The target was a DUF1883 domain-containing protein from Sphingobacterium, possibly a single domain of it.

Target sequence: MCSLRTLSQIGETLVTQAACCGVIHIWHNNLILRLSITGLRNFSKFLNGILFEADCVEFPSGEWKVIIDTPSPEIRFAMEQNEFSDFKHAVQQALLMHEVYVIMEN

Starting antibody Fv, numbered sequentially along each chain: VH: EVQLVQSGAEVKKPGASVKVSCKASGYTIAGGLLYWVRQAPGQGLEWIGEIFADLGKTNFNEKFKSRATLTVDTSTSTAYLELSSLRSEDTAVYYCARFPSSRYWGQGTLVTVSS VL: DIQMTQSPSSLSASVGDRVTITCKASQNIDYNLAWFQQKPGKAPKGLIYSTDSLESGVPSRFSGSGSGTDFTLTISSLQPEDFATYYCQQWSSTSSTFGQGTKVEIK

Predicted structure:
């Protein structure tokens, strides 16, 4: 059984990496995204390009949210400002910790 | 309303430099990602490079890496593309755009390089 | 460097036709592909991002599909306003590349 190591945890977002195969899991509320490390780097660029105040849309309930694509076209996140901020920072921190673990293992 | 407004057309001689501006309005450019694209007359789109507005990190198309400089002035919410050592084949319309949102493109800046 | 090859370079079609445009990447780009429409004298306009997600306000007759290296833009029933040039764009964490474009003309 492959052990998981935590790369980051901020708010409702936990990012883990499987030690044996390097697969990344982003645990966010009821959803788990599975990504390669290259996929995580690309996803981080996508998130870093989003500015909440410029890119948010108003939902029918009156809330303002940003839409985050996933690898599955049928599933997207819709995040309020604080949730998005935490999510983005969790992904950023996960990439930094990945580099730390790579250095430590070499 | 979110908009990207670019500086006016430029006429330059070979060997000169040009600096195209891209001003954001409707939001403050203090983060996010802008990229630059050019289109020579009758040709397709060519990606030049990108800048992360918060830290100033850049990535470039290898073709332009030695001649292009991208900057952001957060106090004026303006991004800049500077292209040096201009040649006639640099004649093109230059666009700025926001990533990942494809809704926000500048209107384009024609740069003409001729003797 | 990732190369993007569009096919065809141009096509002629009638209103109501189903039109398909393909884009082939020189290596796996997962789902990181966008489609743009450009009319003469105008900036490009985003149609589809992340392979198959329609931009806000884009008519449902446009659709995208594919993964990995092979991607397709489909216009299910061509309309007069769809005569334009179409570009695909791939992106990665450090770079981006456009296809050479496909001009869609009225027959």
């Amino acid at each position: 059984m492959c052990s998981l190591r935590t790369l980051s945890q901020i708010g409702e977002t936990l990012v883990t990496q499987a030690a044996c195969c390097g697969v990344i899991h982003i645990w966010h509320n009821n959803l788990i995204l599975r990504l390669s490390i290259t996929g995580l780097r690309n996803f981080s660029k996508f998130l870093n390009g989003i500015l909440f105040e410029a890119d948010c849309v108003e939902f029918p309930s009156g809330e303002w949210k940003v839409i985050i694509d996933t690898p599955s076209p049928e599933i997207r996140f819709a995040m309020e400002q604080n949730e998005f901020s935490d999510f983005k920072h969790a992904v950023q921190q996960a990439l930094l910790m990945h580099e730390v673990y790579v250095i430590m293992e070499n | 309303e979110v908009q990207l407004v670019q500086s006016g057309a430029e006429v330059k001689k070979p060997g000169a430099s040009v600096k195209v501006s891209c001003k954001a309005s409707g939001y403050t450019i203090a983060g996010g990602l802008l990229y630059w694209v050019r289109q020579a007359p009758g040709q397709g789109l060519e990606w030049i490079g990108e800048i992360f507005a918060d830290l100033g990190k850049t990535n470039f198309n290898e073709k332009f890496k030695s001649r292009a400089t991208l900057t952001v002035d957060t106090s004026t919410s303006t991004a800049y593309l500077e292209l040096s050592s201009l040649r006639s084949e640099d004649t093109a319309v230059y666009y700025c755009a926001r990533f990942p949102s494809s809704r926000y493109w500048g209107q384009g800046t024609l740069v003409t390089v001729s003797s | 460097d990732i190369q993007m090859t569009q096919s065809p370079s141009s096509l002629s079609a009638s209103v109501g036709d189903r039109v398909t445009i393909t884009c082939k990447a020189s290596q796996n780009i997962d789902y990181n592909l966008a489609w743009f429409q450009q009319k003469p004298g105008k900036a490009p306009k985003g149609l589809i991002y992340s392979t198959d997600s329609l931009e806000s306000g884009v008519p449902s007759r446009f659709s995208g599909s594919g993964s990995g290296t092979d991607f397709t833009l489909t216009i299910s029933s061509l309309q007069p306003e769809d005569f334009a040039t179409y570009y695909c764009q791939q992106w990665s964490s450090t770079s981006s590349t456009f296809g050479q474009g496909t001009k869609v003309e009225i027959k």

All structures and outcomes here came from computer models, and none was checked by experiment.

## Mutant 1

VH Y27→F/G31→F/L33→E with VL D52→Y was predicted to boost binding and became the reference. In CDR-H1, E33 replaced a nonpolar contact with a salt bridge to target K45, while F27 kept target L51 but lost A54, and F31 only grazed the surface. In CDR-L2, the aspartate had touched just target P73; the larger tyrosine also reached D69 and S72 and hydrogen-bonded to the T70 backbone. No single mutation could be credited.

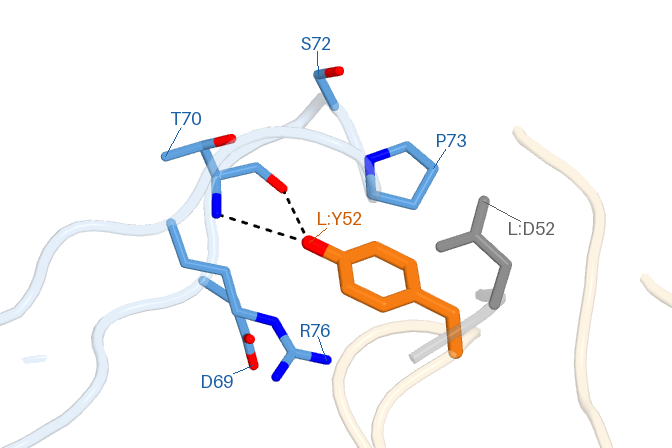
VL D52→Y beside target D69, T70, S72 and P73, with the old side chain gray, the new one orange and target residues blue. The close-ups each come from a single predicted structure, whose polar contacts are dashed; the discussion ignores those that don't recur across predictions.

## Mutant 2

VH G32→D with VL Y31→H/S53→H/S93→T was far inferior by the score. The model could not place this antibody reliably, leaving the cause unknown. In the reference, VL Y31 had covered target D69–P71, S53 had hydrogen-bonded to target D69 and R76, and S93 had met target R41 and N42.

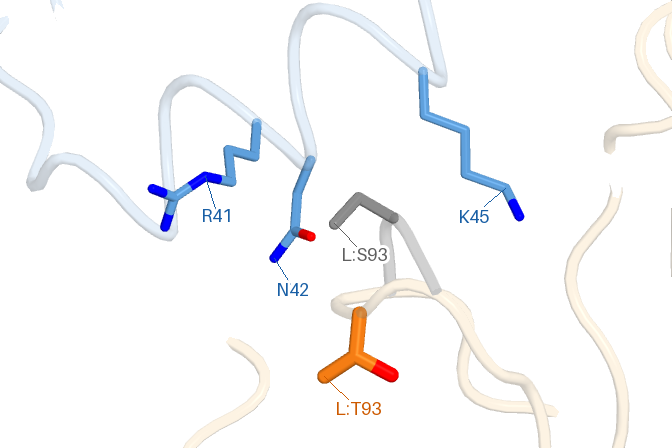
VL S93→T, overlaid on the reference pose, near target R41, N42 and K45.

## Mutant 3

Two reversions, VH F27→Y and VL Y52→D, brought a large predicted loss. VH Y27 regained target A54, but VL D52 merely brushed target P73, and VL Y31 lost target D69. Removing a ring and placing a negative charge near the acidic D69 seemed the likelier cause.

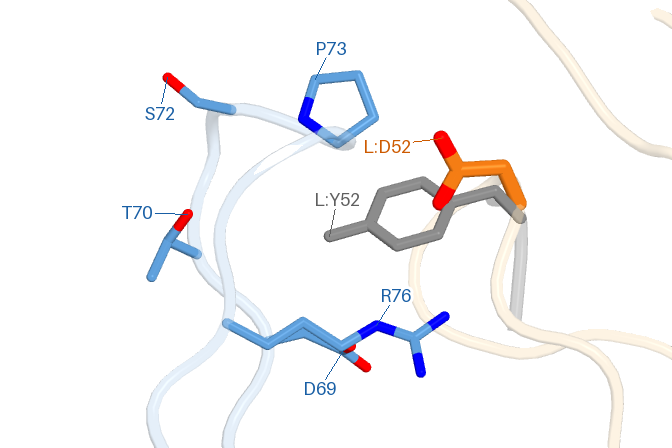
VL Y52→D beside target D69, T70, S72 and P73.

## Mutant 4

VH F27→W with VL Y49→K/Y52→N/W91→M was predicted to impair binding severely. VH W27 still met target L51. VL K49 traded contact with target F46 for a salt bridge to D69, N52 retained only target P73, and M91 held target K45 but lost N42 and F46. The new ion pair apparently could not compensate for the lost aromatic packing.

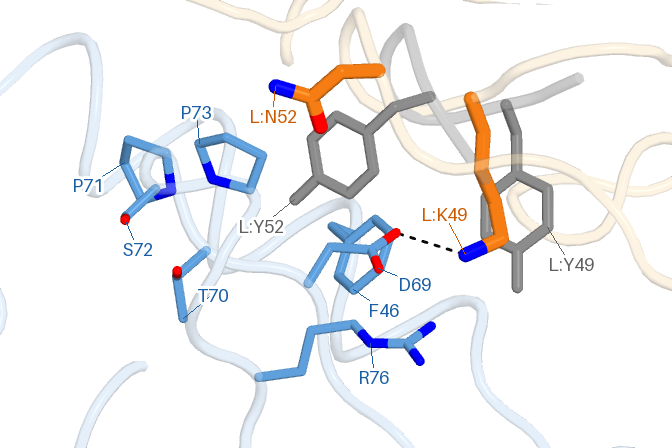
VL Y52→N/Y49→K near target F46, D69 and P73.

## Mutant 5

VH F27→Y/D54→E was superior by the score and became the reference. Y27 touched target L51 as phenylalanine had, and E54 made no lasting contact, so local contacts did not explain the result. Elsewhere, VH Y35 gained a hydrogen bond to target K45, VH R103 took over R98's salt bridge to target D55, and VL Y52 lost target D69 and T70. Tyrosine being tolerated at VH 27 pointed to VL Y52→D as the liability in mutant 3.

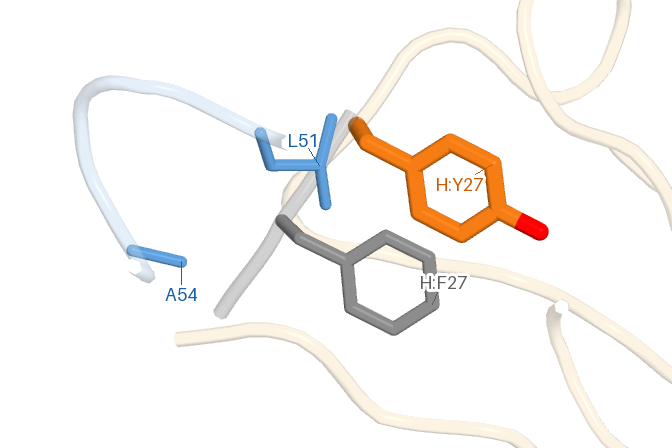
VH F27→Y beside target L51 and A54.

## Mutant 6

A steep predicted loss followed VH F99→M with VL N32→K/S92→A/S93→T. No trustworthy complex emerged. VH F99 had lain against target K45 and F46, and the three VL positions had faced target R41, N42 and K45. Losing the ring or adding lysine near these basic residues might have mattered.

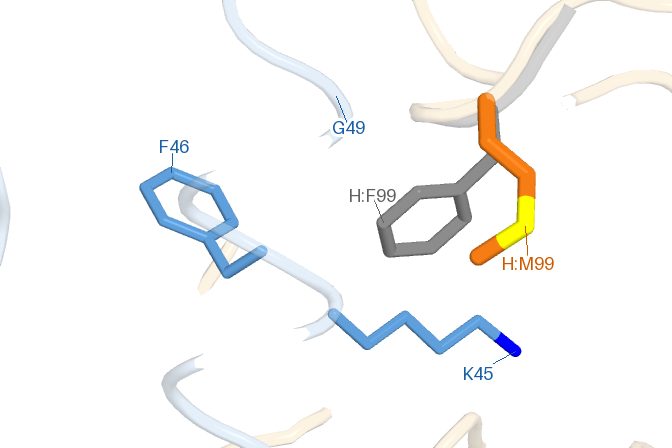
VH F99→M, overlaid on the reference pose, near target K45, F46 and G49.

## Mutant 7

VH R98→Q with VL Y31→N was expected to reduce affinity. Q98 preserved arginine's hydrogen bond to the target G49 backbone and its contact with L51. VL N31, however, only skimmed target T70 and P71, where tyrosine had packed and also bonded to the D69 backbone. That suggested the loop favored a broad ring, although VH Y35 and Y104 lost hydrogen bonds too.

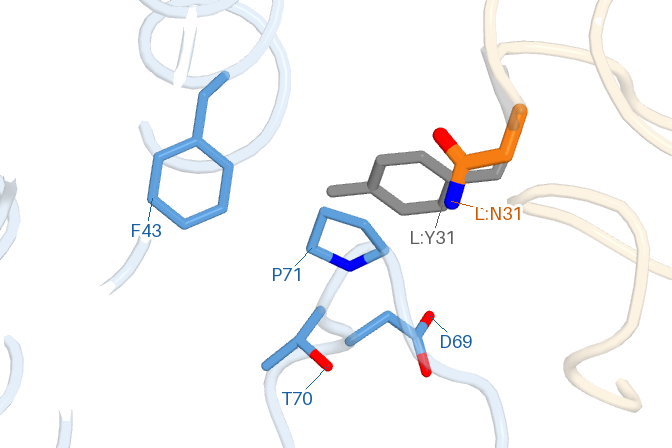
VL Y31→N beside target D69, T70 and P71.

## Mutant 8

VH E50→T/R103→S/Y104→K with VL S93→A was predicted to diminish binding sharply. Short, neutral T50 could not keep the salt bridge to target K45. VH 103 and 104 both let go of target D55, though VH R98 picked it up again. VL A93 kept serine's contacts, including a backbone hydrogen bond needing no hydroxyl, so the lost VH polar contacts were the likelier explanation.

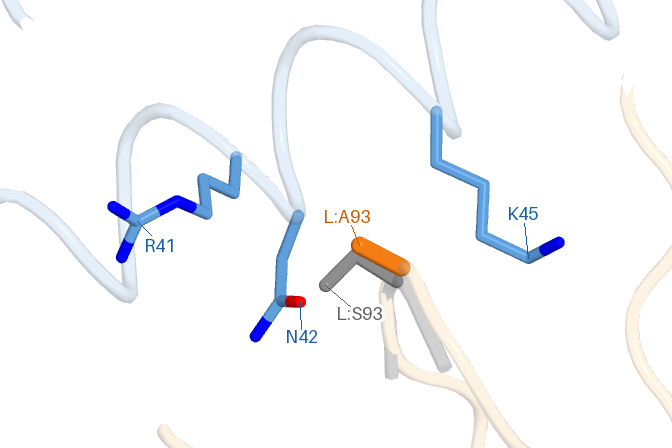
VL S93→A near target R41, N42 and K45.

## Mutant 9

VH E33→L with VL N32→T/Y52→D/S92→D scored as inferior. VH L33 gave up the salt bridge to target K45 for packing, and VL D52 again hardly reached target P73. VL T32 sat closer against target N42, and D92 kept the backbone bond to K45. The result fit a preference for VL Y52 without isolating it.

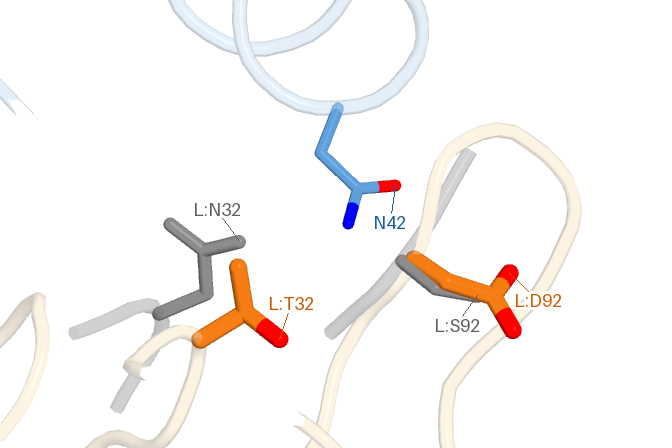
VL S92→D/N32→T near target N42.

## Mutant 10

For VH F31→M/Y35→L/F99→K with VL Y52→I, the predicted loss was large. The binding mode was too uncertain to interpret. Four aromatic residues had gone, including VH Y35 and F99 against target K45, and a lysine at VH 99 could plausibly have repelled that target lysine.

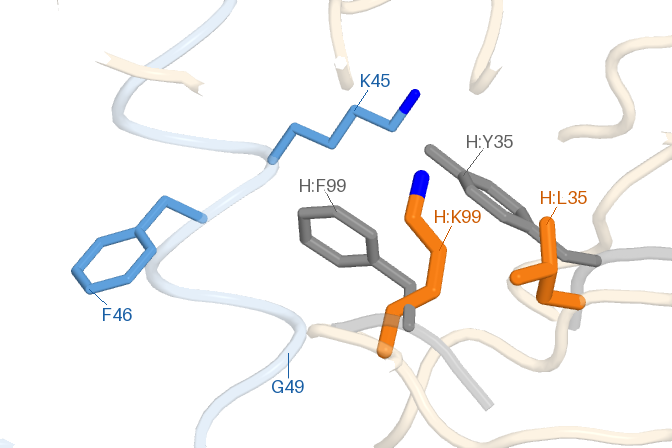
VH F99→K/Y35→L near target K45, F46 and G49.

## Mutant 11

VH F31→E/E33→I was expected to enhance affinity and became the reference. E31, like phenylalanine, stayed peripheral. I33 surrendered the salt bridge but packed against target K45, N48 and G49, while VH R98 regained target D55. With VH E50 already pairing with K45's charge, a branched hydrocarbon covering the helix may have been more useful than another acid, though the two mutations were not separated.

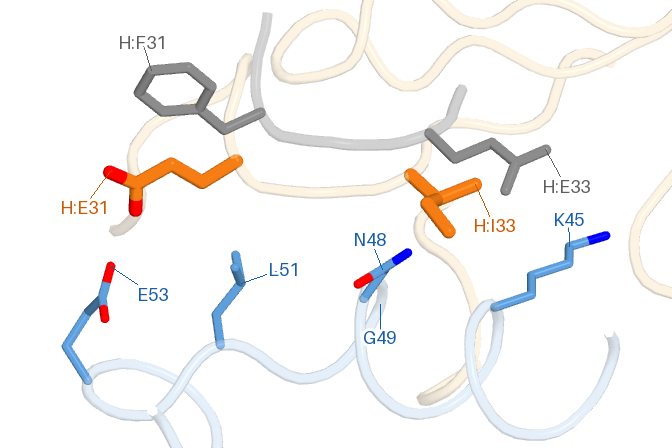
VH E33→I/F31→E near target K45, N48, G49 and L51.

## Mutant 12

VH I33→Y/P100→Y was predicted to impair binding. Y33 touched only target K45, losing N48 and G49, and Y100 reached the same target F46 and G49 as proline. VH Y35 lost K45, and VH R98 lost target D55. The bulkier rings may have disturbed a close fit.

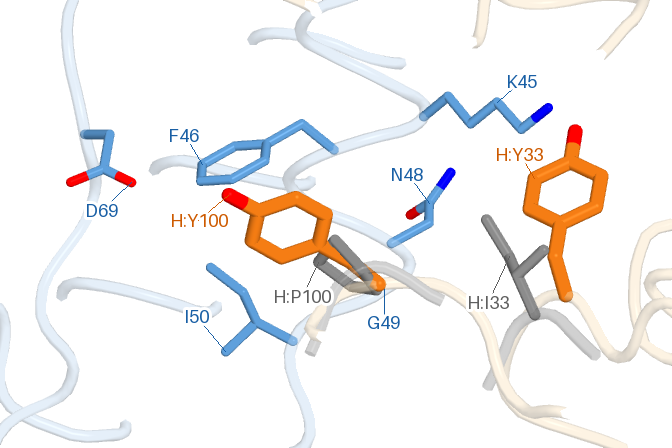
VH P100→Y/I33→Y near target K45, F46, N48 and G49.

## Mutant 13

With VH G32→Y/F99→Y and VL Y52→H/S95→D, affinity was expected to fall greatly. The model settled on no dependable arrangement. VH G32 had lain near target N48 and L51, where a ring might not fit, but the changes beside target K45 and P73 could also have been responsible.

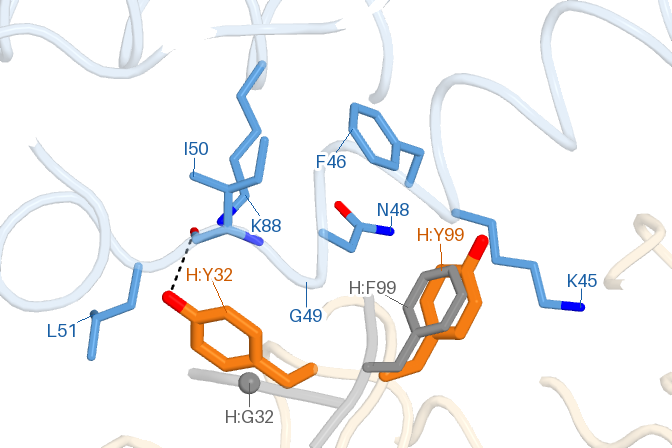
VH F99→Y/G32→Y near target K45, F46, N48 and L51.

## Mutant 14

VH F99→Y/S101→Y left predicted binding essentially unchanged, and the reference was kept. Y99 preserved the packing against target K45 and F46, so it was unlikely to explain mutant 13 alone. Y101 reached target I50 and D55, where serine had made no lasting contact. That gain was perhaps offset by VH Y35 losing K45 and VL Y49 losing F46.

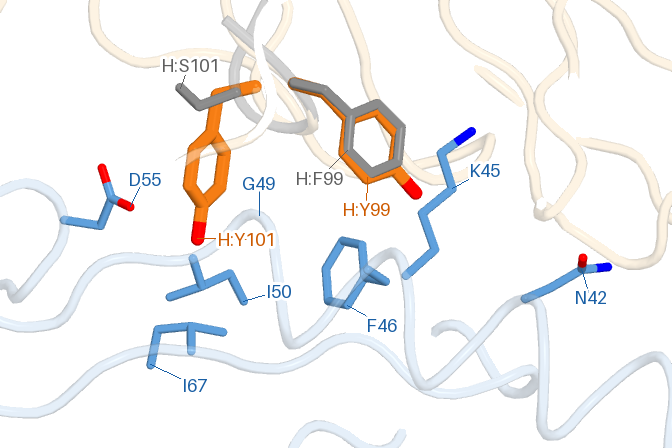
VH F99→Y/S101→Y near target K45, F46, I50 and D55.

## Mutant 15

VH R103→V with VL Y31→N/S53→N/W91→Y proved markedly inferior by the score. VH 103 had no stable contact before or after, and VL N53 added a hydrogen bond to target R76. But VL N31 again loosened from target D69–P71, and Y91 lost tryptophan's hold on target N42, K45 and F46. Shrinking these two side chains probably outweighed the new bond.

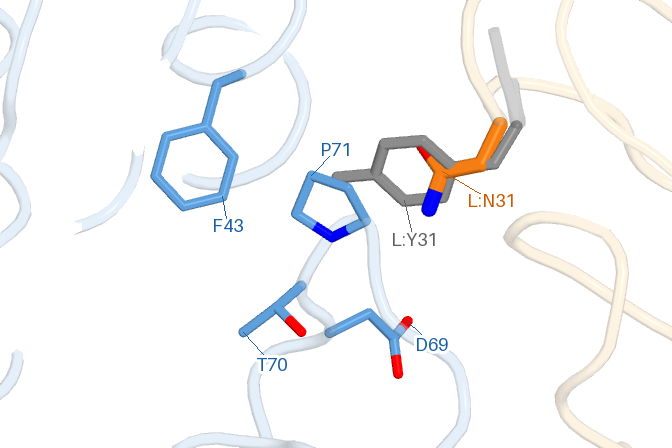
VL Y31→N beside target D69, T70 and P71.

## Mutant 16

VH T28→S/E31→G/I33→L with VL Y52→D was predicted to diminish binding substantially. VH 28 and 31 remained marginal. L33 kept target K45 but lost N48 and G49, suggesting that shape mattered as well as hydrophobicity, and VL D52 once more scarcely met target P73.

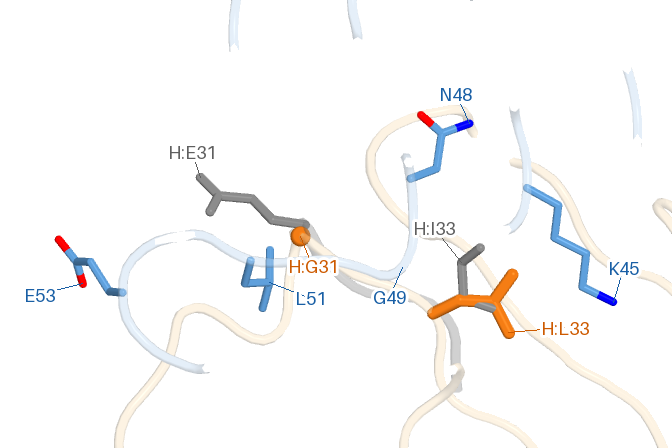
VH I33→L/E31→G near target K45, N48, G49 and L51.

## The final design

Mutant 11 was the best overall, with a confidently modelled interface and a large predicted gain over the start. It carried VH G31→E/L33→I/D54→E and VL D52→Y.

Final sequence: VH: EVQLVQSGAEVKKPGASVKVSCKASGYTIAEGILYWVRQAPGQGLEWIGEIFAELGKTNFNEKFKSRATLTVDTSTSTAYLELSSLRSEDTAVYYCARFPSSRYWGQGTLVTVSS VL: DIQMTQSPSSLSASVGDRVTITCKASQNIDYNLAWFQQKPGKAPKGLIYSTYSLESGVPSRFSGSGSGTDFTLTISSLQPEDFATYYCQQWSSTSSTFGQGTKVEIK

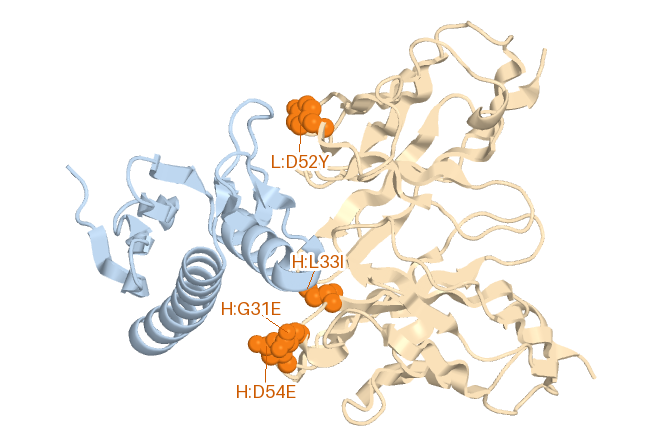
The final complex, with the target pale blue, the antibody pale orange and side chains that differ from the start as orange spheres.

The predictions favored a binder built around target K45 and its helix. VH E50 supplied an opposing charge and VH Y35 a hydrogen bond, while an aromatic at VH 99 and tryptophan at VL 91 covered K45 and F46. Compact VH I33 and P100 fitted near target G49, and VH R98 bonded to its backbone and paired with target D55. VL 92 and 93 used backbone hydrogen bonds that survived some side-chain changes.

At the target's D69–P73 loop, the models favored tyrosines at VL 31 and 52, with VL S50 and S53 hydrogen-bonding to D69. They disfavored mutants with aspartate at VL 52, smaller residues at VL 31 or 91, extra bulk at VH 33 and 100 together, or no acid at VH 50. Because mutations always came in groups, these preferences remained inferences, but keeping broad, well-fitted packing generally scored better than trading it for a new polar contact.